# A helical minibinder against a Nitrospira DUF4433 protein

The starting design is an 81-residue helical minibinder that lays its first helix across a DUF4433 domain-containing protein from Nitrospira sp., on a site made of loops and helical segments.

Target: MFPEILREGIWHTTSVERFEGILASGGILPEPPIPDIDRWGTANGPSHYPYVRSIGGVSVFDFSGFDQATYEEKYPNSMWRTFVPCFCKWNESIWIELDRSAIKDSFFDGKTIIERWKEELRGNILPIIEAAHIGPIPISVFRRVYKYNKHDQEFRQIQIPCIQASKGSVAPG

Starting design: MSEDEINERAAFAFFRLRTMVKAGVFKREHLDEALSDLGLTFEEFFSHMRSFFVENYGEEEFERYIEKAARSIEKFLRRHR

Backbone model:
């Protein structure tokens, strides 16, 4: 069942370990400093990359207007459930909401991405709901961040110290 | 390459092939190329893919959503060579 907390947002999902790397590097990298043999889906060469990676992008979910029943009728085997709410091989996942207006100049929606994929026909794609941001995504554009736990099926908000710096936050009082 | 890694790769090759079918661009060479890249026969591919879905979602989910789709790809191959 699709988690309502994710509805209408633009999200990047990742493991707890990789999220710690994102915090350390200051952003989400399309090419993190990890050997290809150690990256998911890359050990057998470029034809097995996530498609969005092959175009210099960071994969993001765009759940604008998402309706599970309608989507599953059209794409019954997209296996979006492999990643939502938690990649099937993880016990916990991180969900990072991105500020849509802050990323718009490098953002390509899922309709655009699937049409480009059809021209190349390589790599993996989640039709329609997988969009791309070309280039790194800095922490300054993160909004809400959640950790999902597969065992209790709960999303819990995480506080990220750096995401509030751009507000010039005024102490209450 | 570990068994878990092979299972995962087979499952995601299946996703790619099914997306090609739904997009109306699937051809036999796409299946042949995927099997060659994996180094698997179709039955080995099916077995590894099944292991991935059963391990992570259970046998009922595999049978409900995946098995018929995977077998339809095999039948497509036999009809179109």
């Amino acid at each position: 069942m699709f988690p309502e907390i994710l509805r209408e947002g633009i999200w990047h999902t990742t493991s707890v370990e990789r999220f710690e790397g994102i915090l350390a590097s200051g952003g989400i990298l399309p090419e993190p400093p990890i050997p290809d043999i150690d990256r998911w889906g890359t050990a057998n060469g470029p034809s097995h990359y996530p498609y969005v990676r092959s175009i210099g992008g960071v994969s993001v979910f765009d759940f604008s207007g998402f309706d599970q029943a309608t989507y599953e009728e059209k794409y019954p085997n997209s296996m979006w459930r492999t990643f939502v709410p938690c990649f099937c091989k993880w016990n916990e996942s991180i969900w990072i909401e991105l500020d849509r207006s802050a990323i718009k100049d490098s953002f390509f929606d899922g309709k655009t991405i699937i049409e480009r994929w059809k021209e190349e026909l390589r790599g993996n794609i989640l039709p329609i709901i997988e969009a791309a941001h070309i280039g790194p995504i800095p922490i300054s554009v993160f909004r809400r961040v959640y950790k999902y736990n597969k065992h209790d099926q709960e999303f819990r908000q995480i506080q990220i110290p750096c995401i509030q710096a751009s507000k010039g936050s005024v102490a209450p009082g | 390459m570990s068994e878990d890694e092979i299972n995962e790769r087979a499952a995601f090759a299946f996703f790619r092939l099914r997306t090609m079918v739904k997009a109306g661009v699937f051809k036999r060479e796409h299946l042949d190329e995927a099997l060659s890249d994996l180094g698997l026969t179709f039955e080995e591919f099916f077995s590894h893919m099944r292991s991935f879905f059963v391990e992570n979602y259970g046998e009922e989910e595999f049978e409900r959503y995946i098995e018929k789709a995977a077998r339809s790809i095999e039948k497509f191959l036999r009809r179109h060579r």

Along binder helix 1, Glu8 forms a salt bridge with target Lys89, Phe12 and Phe15 meet target Phe83 and Met79 respectively, and Thr19 and Met20 rest against target Trp117. Helix 3 reaches target Thr82 and Cys88, and helix 4 reaches target Asn77. All structures and outcomes here are computed predictions, unverified by measurement.

## Helix 1 and the flanking helices

The first step places R18H on the binder, and predicted affinity increases relative to the running best, here the starting design. Histidine keeps both the hydrogen bond and the packing that arginine makes with target Asn77. A shorter, less flexible side chain may do the same job at a lower entropic cost. R18H is carried forward.

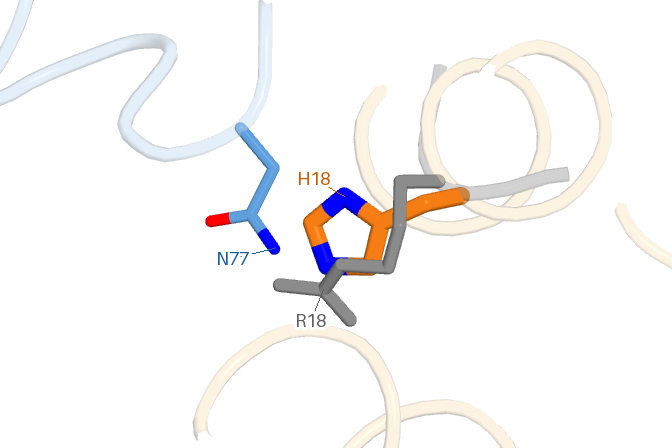
R18H beside target Asn77, with the old side chain gray, the new one orange and target residues blue. In every panel, a dashed line is a polar contact in that particular model; the text counts only contacts that most of the models share.

The R9T and F12L variant is assessed next, and its predicted binding is weaker than that of the running best. Binder Phe12 lies against target Phe83 and Phe87 and has a backbone hydrogen bond to target Asn124, whereas leucine only grazes the surface. Position 9 has little contact to lose, so lost aromatic packing is the likelier cause, though the mutations are not separated.

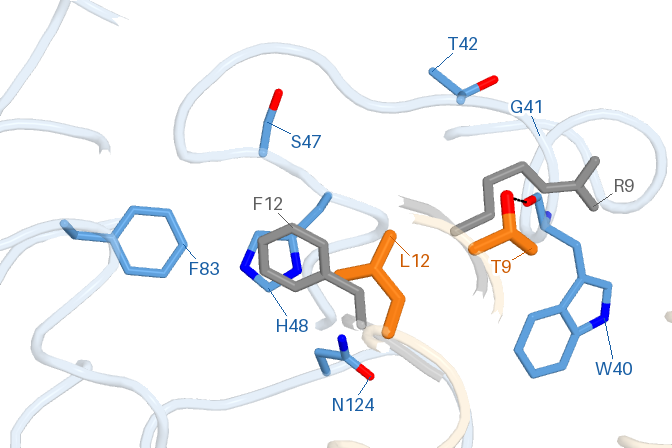
F12L and R9T near target His48, Phe83 and Asn124.

If the binder takes on F52M, Y65R and A69V, its engagement with the target will likely be impaired. In helix 3, position 52 leaves target Cys88 and Lys89 for Met79. In helix 4, position 65 trades its hold on target Arg81 for a salt bridge with target Glu72, while position 69 stays marginal. The whole pose shifts, and the new charge pair apparently does not repay the rearrangement.

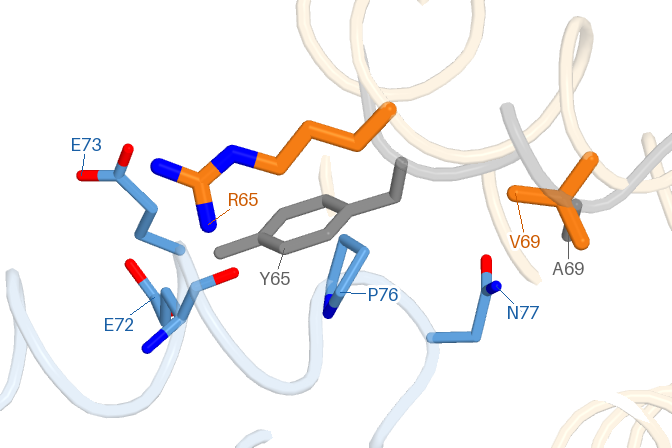
Y65R and A69V near target Glu72, Pro76 and Asn77, with the old binder laid onto the new pose.

With R16K and E61P on the binder, predicted affinity falls far below the running best. No reliable pose emerges. Binder Arg16 normally hydrogen-bonds to the backbone of target Ser47 and lies against target Gly123, an arrangement lysine may not reproduce. Proline could also disturb helix 4, so either mutation may be responsible.

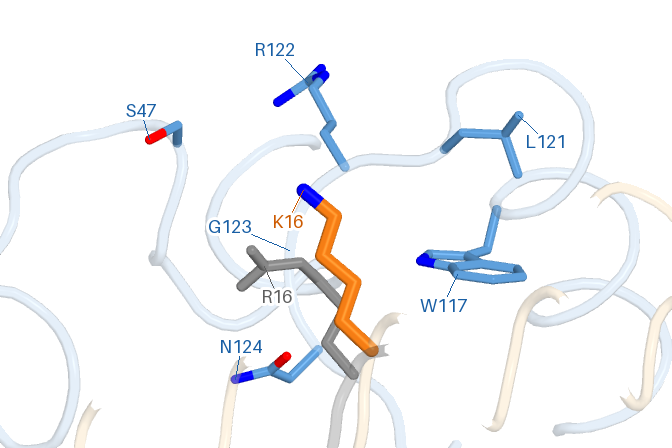
R16K near target Ser47 and Gly123.

For the D37E variant, modelled binding is on par with that of the running best. Binder Asp37, in helix 2, has no lasting target contact, and the longer glutamate only brushes target His48 while keeping the same charge. The mutation is not kept at this step.

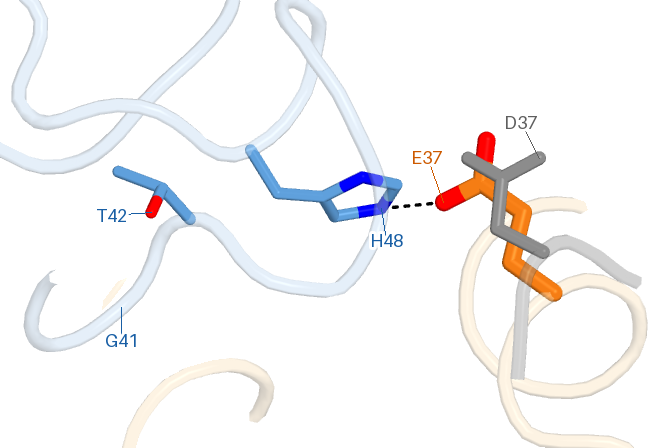
D37E near target Gly41, Thr42 and His48.

If the binder takes on E8V, its engagement is expected to suffer. Valine touches target Trp40 but cannot form the salt bridge with target Lys89. Binder Asp4 picks up that lysine, yet this seems a poor substitute for a carboxylate at position 8.

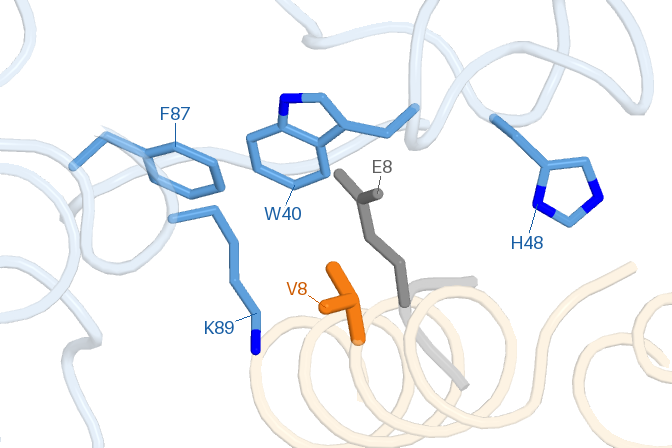
E8V near target Trp40 and Lys89.

Placing R9K, F15I and L38I on the binder sharply decreases predicted affinity, and the complex cannot be modelled with confidence. Of the original residues, only Phe15 makes substantial contact, with target Asn77 and Met79. Losing its ring is a plausible cause, although the other mutations could matter, for example through the binder's own fold.

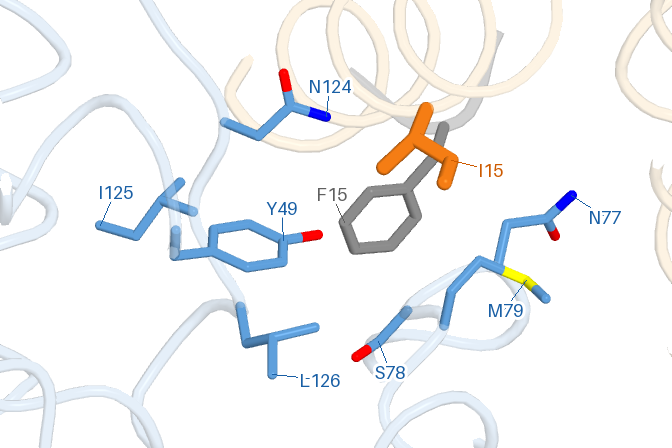
F15I near target Asn77, Met79 and Leu126.

The next variant combines R16K, H30A and D37E, and its computed binding is far weaker than that of the running best. Again there is no dependable pose. Binder His30 only skims target Leu121, and D37E alone is neutral. Suspicion therefore falls on R16K, shared with an earlier variant that also lost its pose, though it is not tested alone.

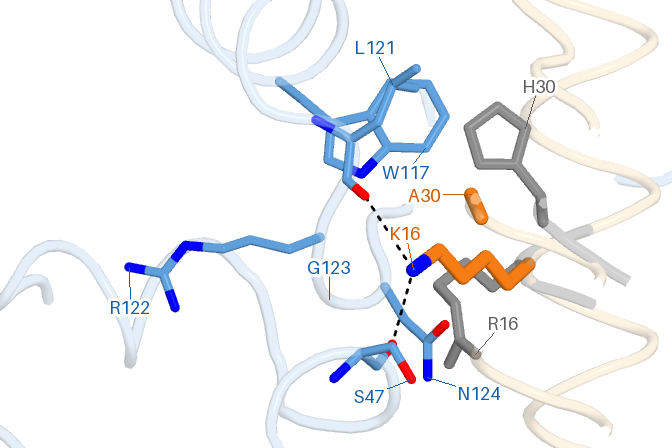
R16K and H30A near target Ser47, Leu121 and Gly123.

## Helix 3, the Trp117 patch and the rim

If the binder takes on Y57F, its engagement will likely be enhanced. In helix 3, Tyr57 hydrogen-bonds to target Thr82 and touches target Cys88. Phenylalanine gives up the bond and settles against target Arg81 and Thr82, while binder Ile66 gains contact with target Asn77. The hydroxyl may cost more to strip of water than its bond returns. Y57F joins R18H in the running best.

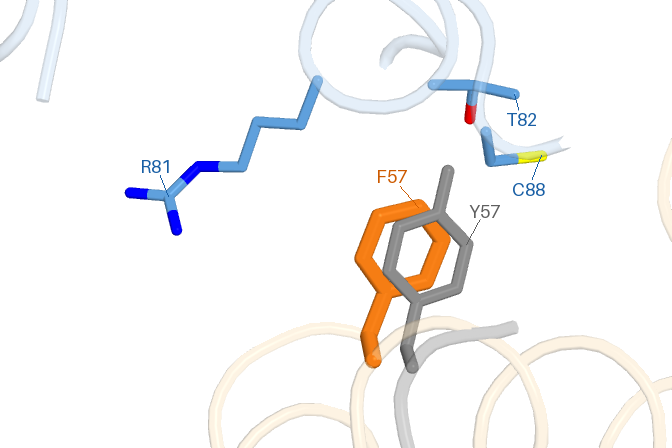
Y57F beside target Arg81, Thr82 and Cys88.

With E5T, A13Y and M20K on the binder, predicted affinity drops steeply, leaving no trustworthy pose. Binder Met20 normally covers target Trp117 and Leu121, a nonpolar patch that would poorly accommodate lysine's charge. Positions 5 and 13 have little or no contact beforehand, but a bulky tyrosine at 13 could also interfere.

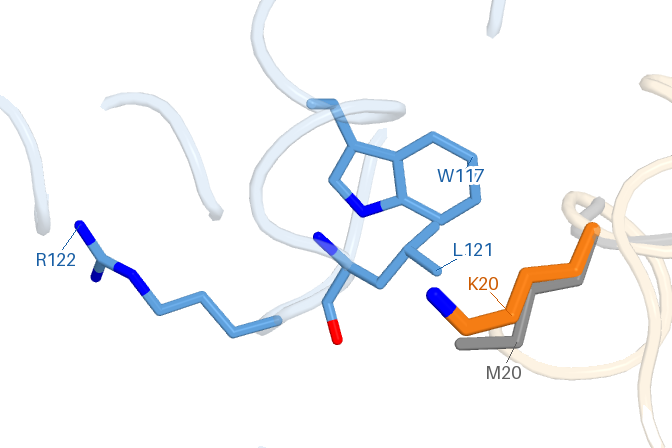
M20K near target Trp117 and Leu121, with the variant laid onto the earlier design's pose.

D37E is now assessed in the design carrying Y57F, and predicted binding again matches the running best. Where aspartate makes no steady contact, glutamate just reaches target Ser47 and His48, apparently too lightly to matter. The binder keeps Asp37 here.

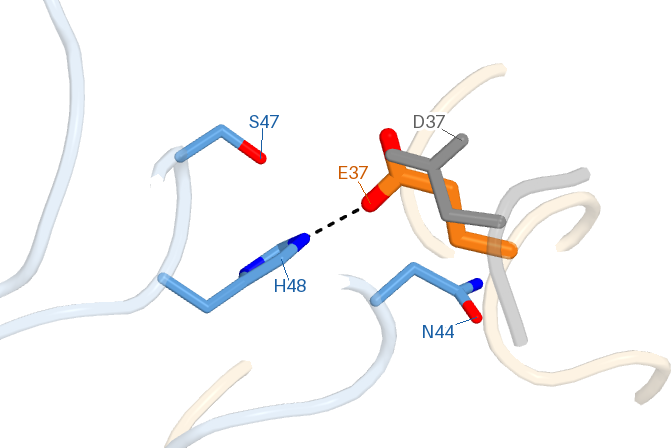
D37E near target Asn44, Ser47 and His48.

If the binder takes on A69G, its engagement will likely be preserved. Alanine and glycine both sit at the fringe of target Asn77, and binder Ile66 loses its contact there without evident cost. The methyl group seems to contribute little, and the running best is unchanged.

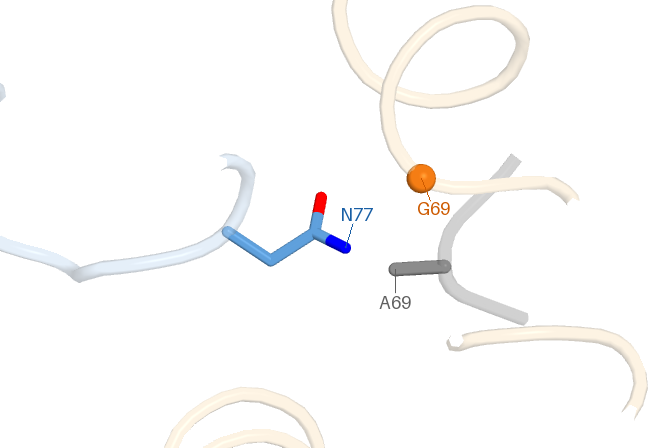
A69G beside target Asn77.

## Along helix 1 and the loop beyond it

With E8D on the binder, predicted affinity is level with the running best. Aspartate retains the salt bridge to target Lys89 and adds packing and a hydrogen bond with target Trp40. Read alongside E8V, this suggests that charge matters more here than length. The binder retains Glu8.

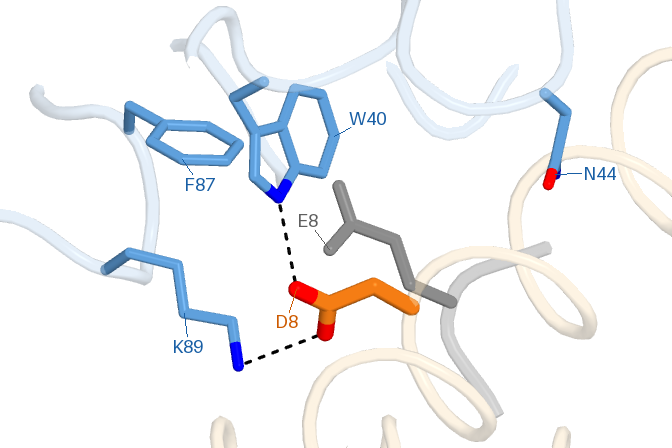
E8D near target Trp40 and Lys89.

For the V25M variant, modelled binding is weaker than that of the running best. In the loop after helix 1, valine touches both target Lys118 and Leu121, whereas methionine holds only the leucine. Binder Lys22 also loses target Tyr75. The compact, branched side chain may seat this end of the helix better.

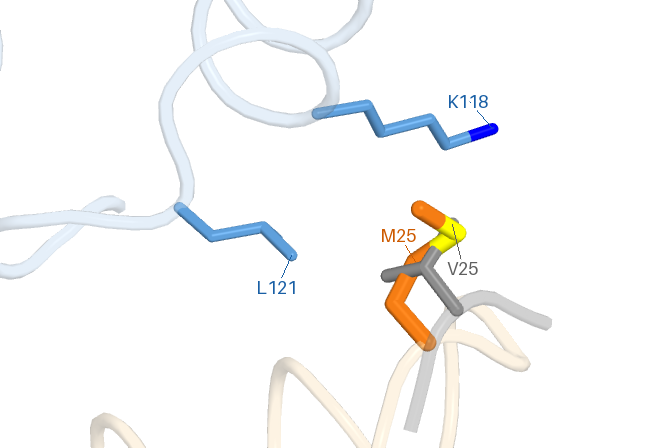
V25M beside target Lys118 and Leu121.

If the binder takes on E8D and F12W, its engagement will likely be impaired. Binder Asp8 still pairs with target Lys89 and is neutral alone, which points to F12W. Tryptophan keeps target Met79, Phe83 and Asn124 but loses Gly41 and His48. Although binder Phe15 gains contacts, the larger ring seems to fit position 12 less well.

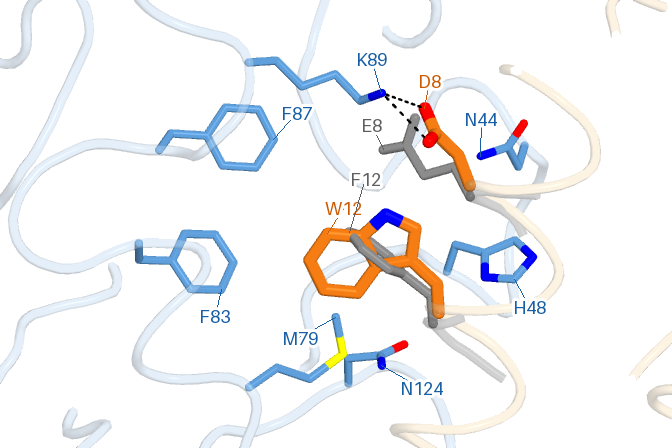
F12W and E8D near target Met79, Phe83, Lys89 and Asn124.

Placing R16Q on the binder decreases predicted affinity. Where arginine rests on target Gly123, glutamine hydrogen-bonds to that residue's backbone and meets target Trp117 and Asn124. Meanwhile binder Phe12 loses its backbone bond to target Asn124. These exchanges do not clearly explain the decline, but a preference for arginine would also fit the variants containing R16K.

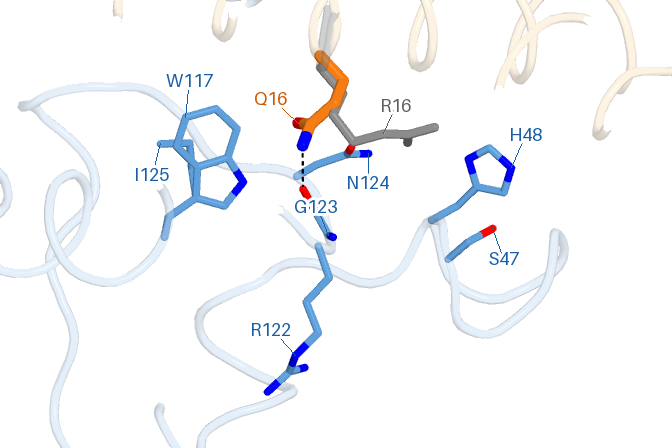
R16Q near target Trp117, Gly123 and Asn124.

The F15W, K22E and A23E variant is assessed next, and its predicted binding is stronger than that of the running best. Binder Phe15 lies along target Asn77 to Met79. Tryptophan keeps the methionine and extends to target Phe83, Asn124, Ile125 and Leu126, hydrogen-bonding to the isoleucine's backbone. Binder Glu22 stays against target Tyr75 and adds a hydrogen bond to the backbone of target Asn77.

Binder Ala23 merely touches target Lys118, whereas glutamate forms a salt bridge with it, hydrogen-bonds to target Tyr75 and lies against target Ile114 and Trp117. Fuller packing and new polar partners plausibly outweigh the nearby like charge of target Glu115. No single mutation can be credited, and all three are carried forward.

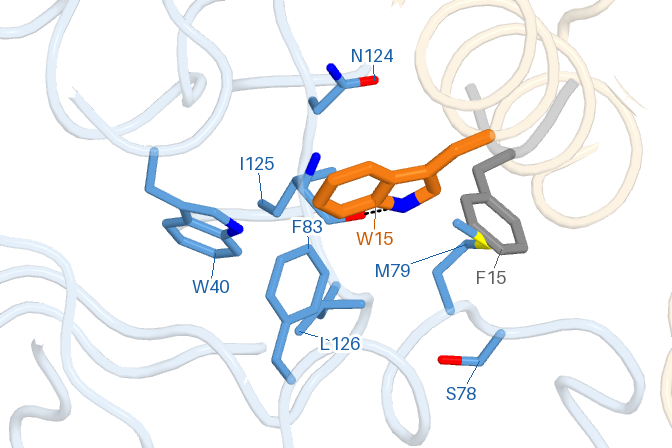
F15W among target Met79, Phe83, Asn124, Ile125 and Leu126.

If the binder takes on T19I and D37E, its engagement will likely be enhanced. Isoleucine meets the same target Trp117 and Pro127 as threonine, but offers those rings a wholly nonpolar surface. Binder Glu37 only grazes target Ser47. Elsewhere, binder Phe12 regains a backbone bond to target Asn124, while binder Trp15 loses its bond to target Ile125. Because D37E alone is neutral in earlier designs, T19I is the probable source of the gain. Both are kept.

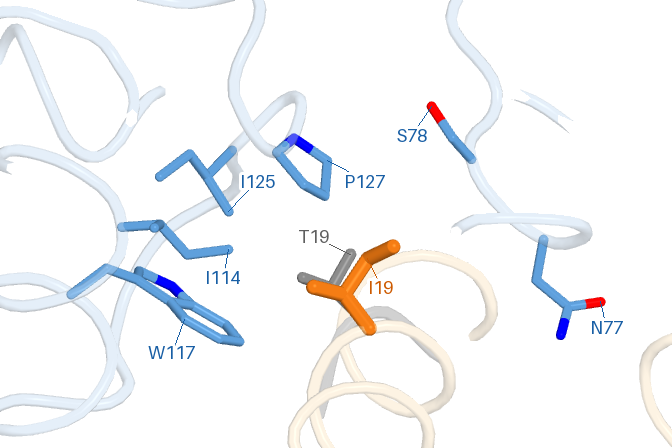
T19I beside target Trp117 and Pro127.

## The interface as a whole

The overall best design carries F15W, R18H, T19I, K22E, A23E, D37E and Y57F. It is predicted to bind far better than the starting design, and its interface is modelled with confidence.

Final design: MSEDEINERAAFAFWRLHIMVEEGVFKREHLDEALSELGLTFEEFFSHMRSFFVENFGEEEFERYIEKAARSIEKFLRRHR

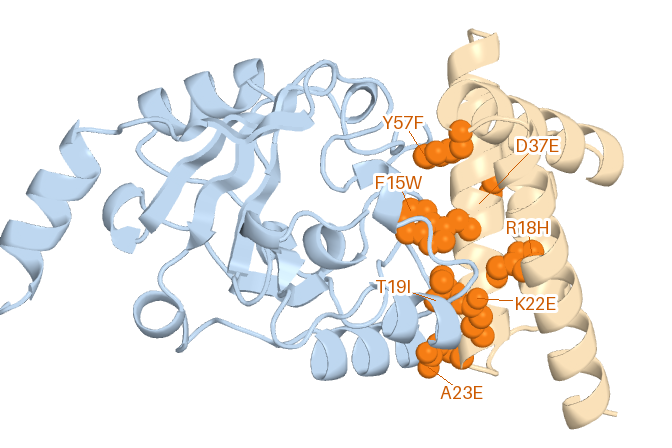
The final complex, with the target pale blue, the binder pale orange and side chains that differ from the start as orange spheres.

The predictions favor a binder whose first helix carries the interface with a closely fitted nonpolar face. This means phenylalanine at 12 against target Phe83, a large aromatic at 15 between target Met79 and the Asn124 to Leu126 loop, and isoleucine at 19 and methionine at 20 over target Trp117. Valine at 25 on target Leu121 and phenylalanine at 57 on target Thr82 extend that face.

Around it, they favor an acid at 8 near target Lys89, arginine at 16 by target Gly123 and histidine at 18 by target Asn77. Glutamates at 22 and 23, facing target Tyr75, Asn77 and Lys118, are supported in combination with binder Trp15. Binder positions 37 and 69 tolerate the small changes tried alone.

The predictions argue against removing the charge at 8, resizing the side chain at 12, replacing the arginine at 16 or lengthening the side chain at 25. On the less certain evidence of combined mutations, they also disfavor losing the ring at 15, putting a charge at 20, or replacing the aromatics at 52 and 65 together.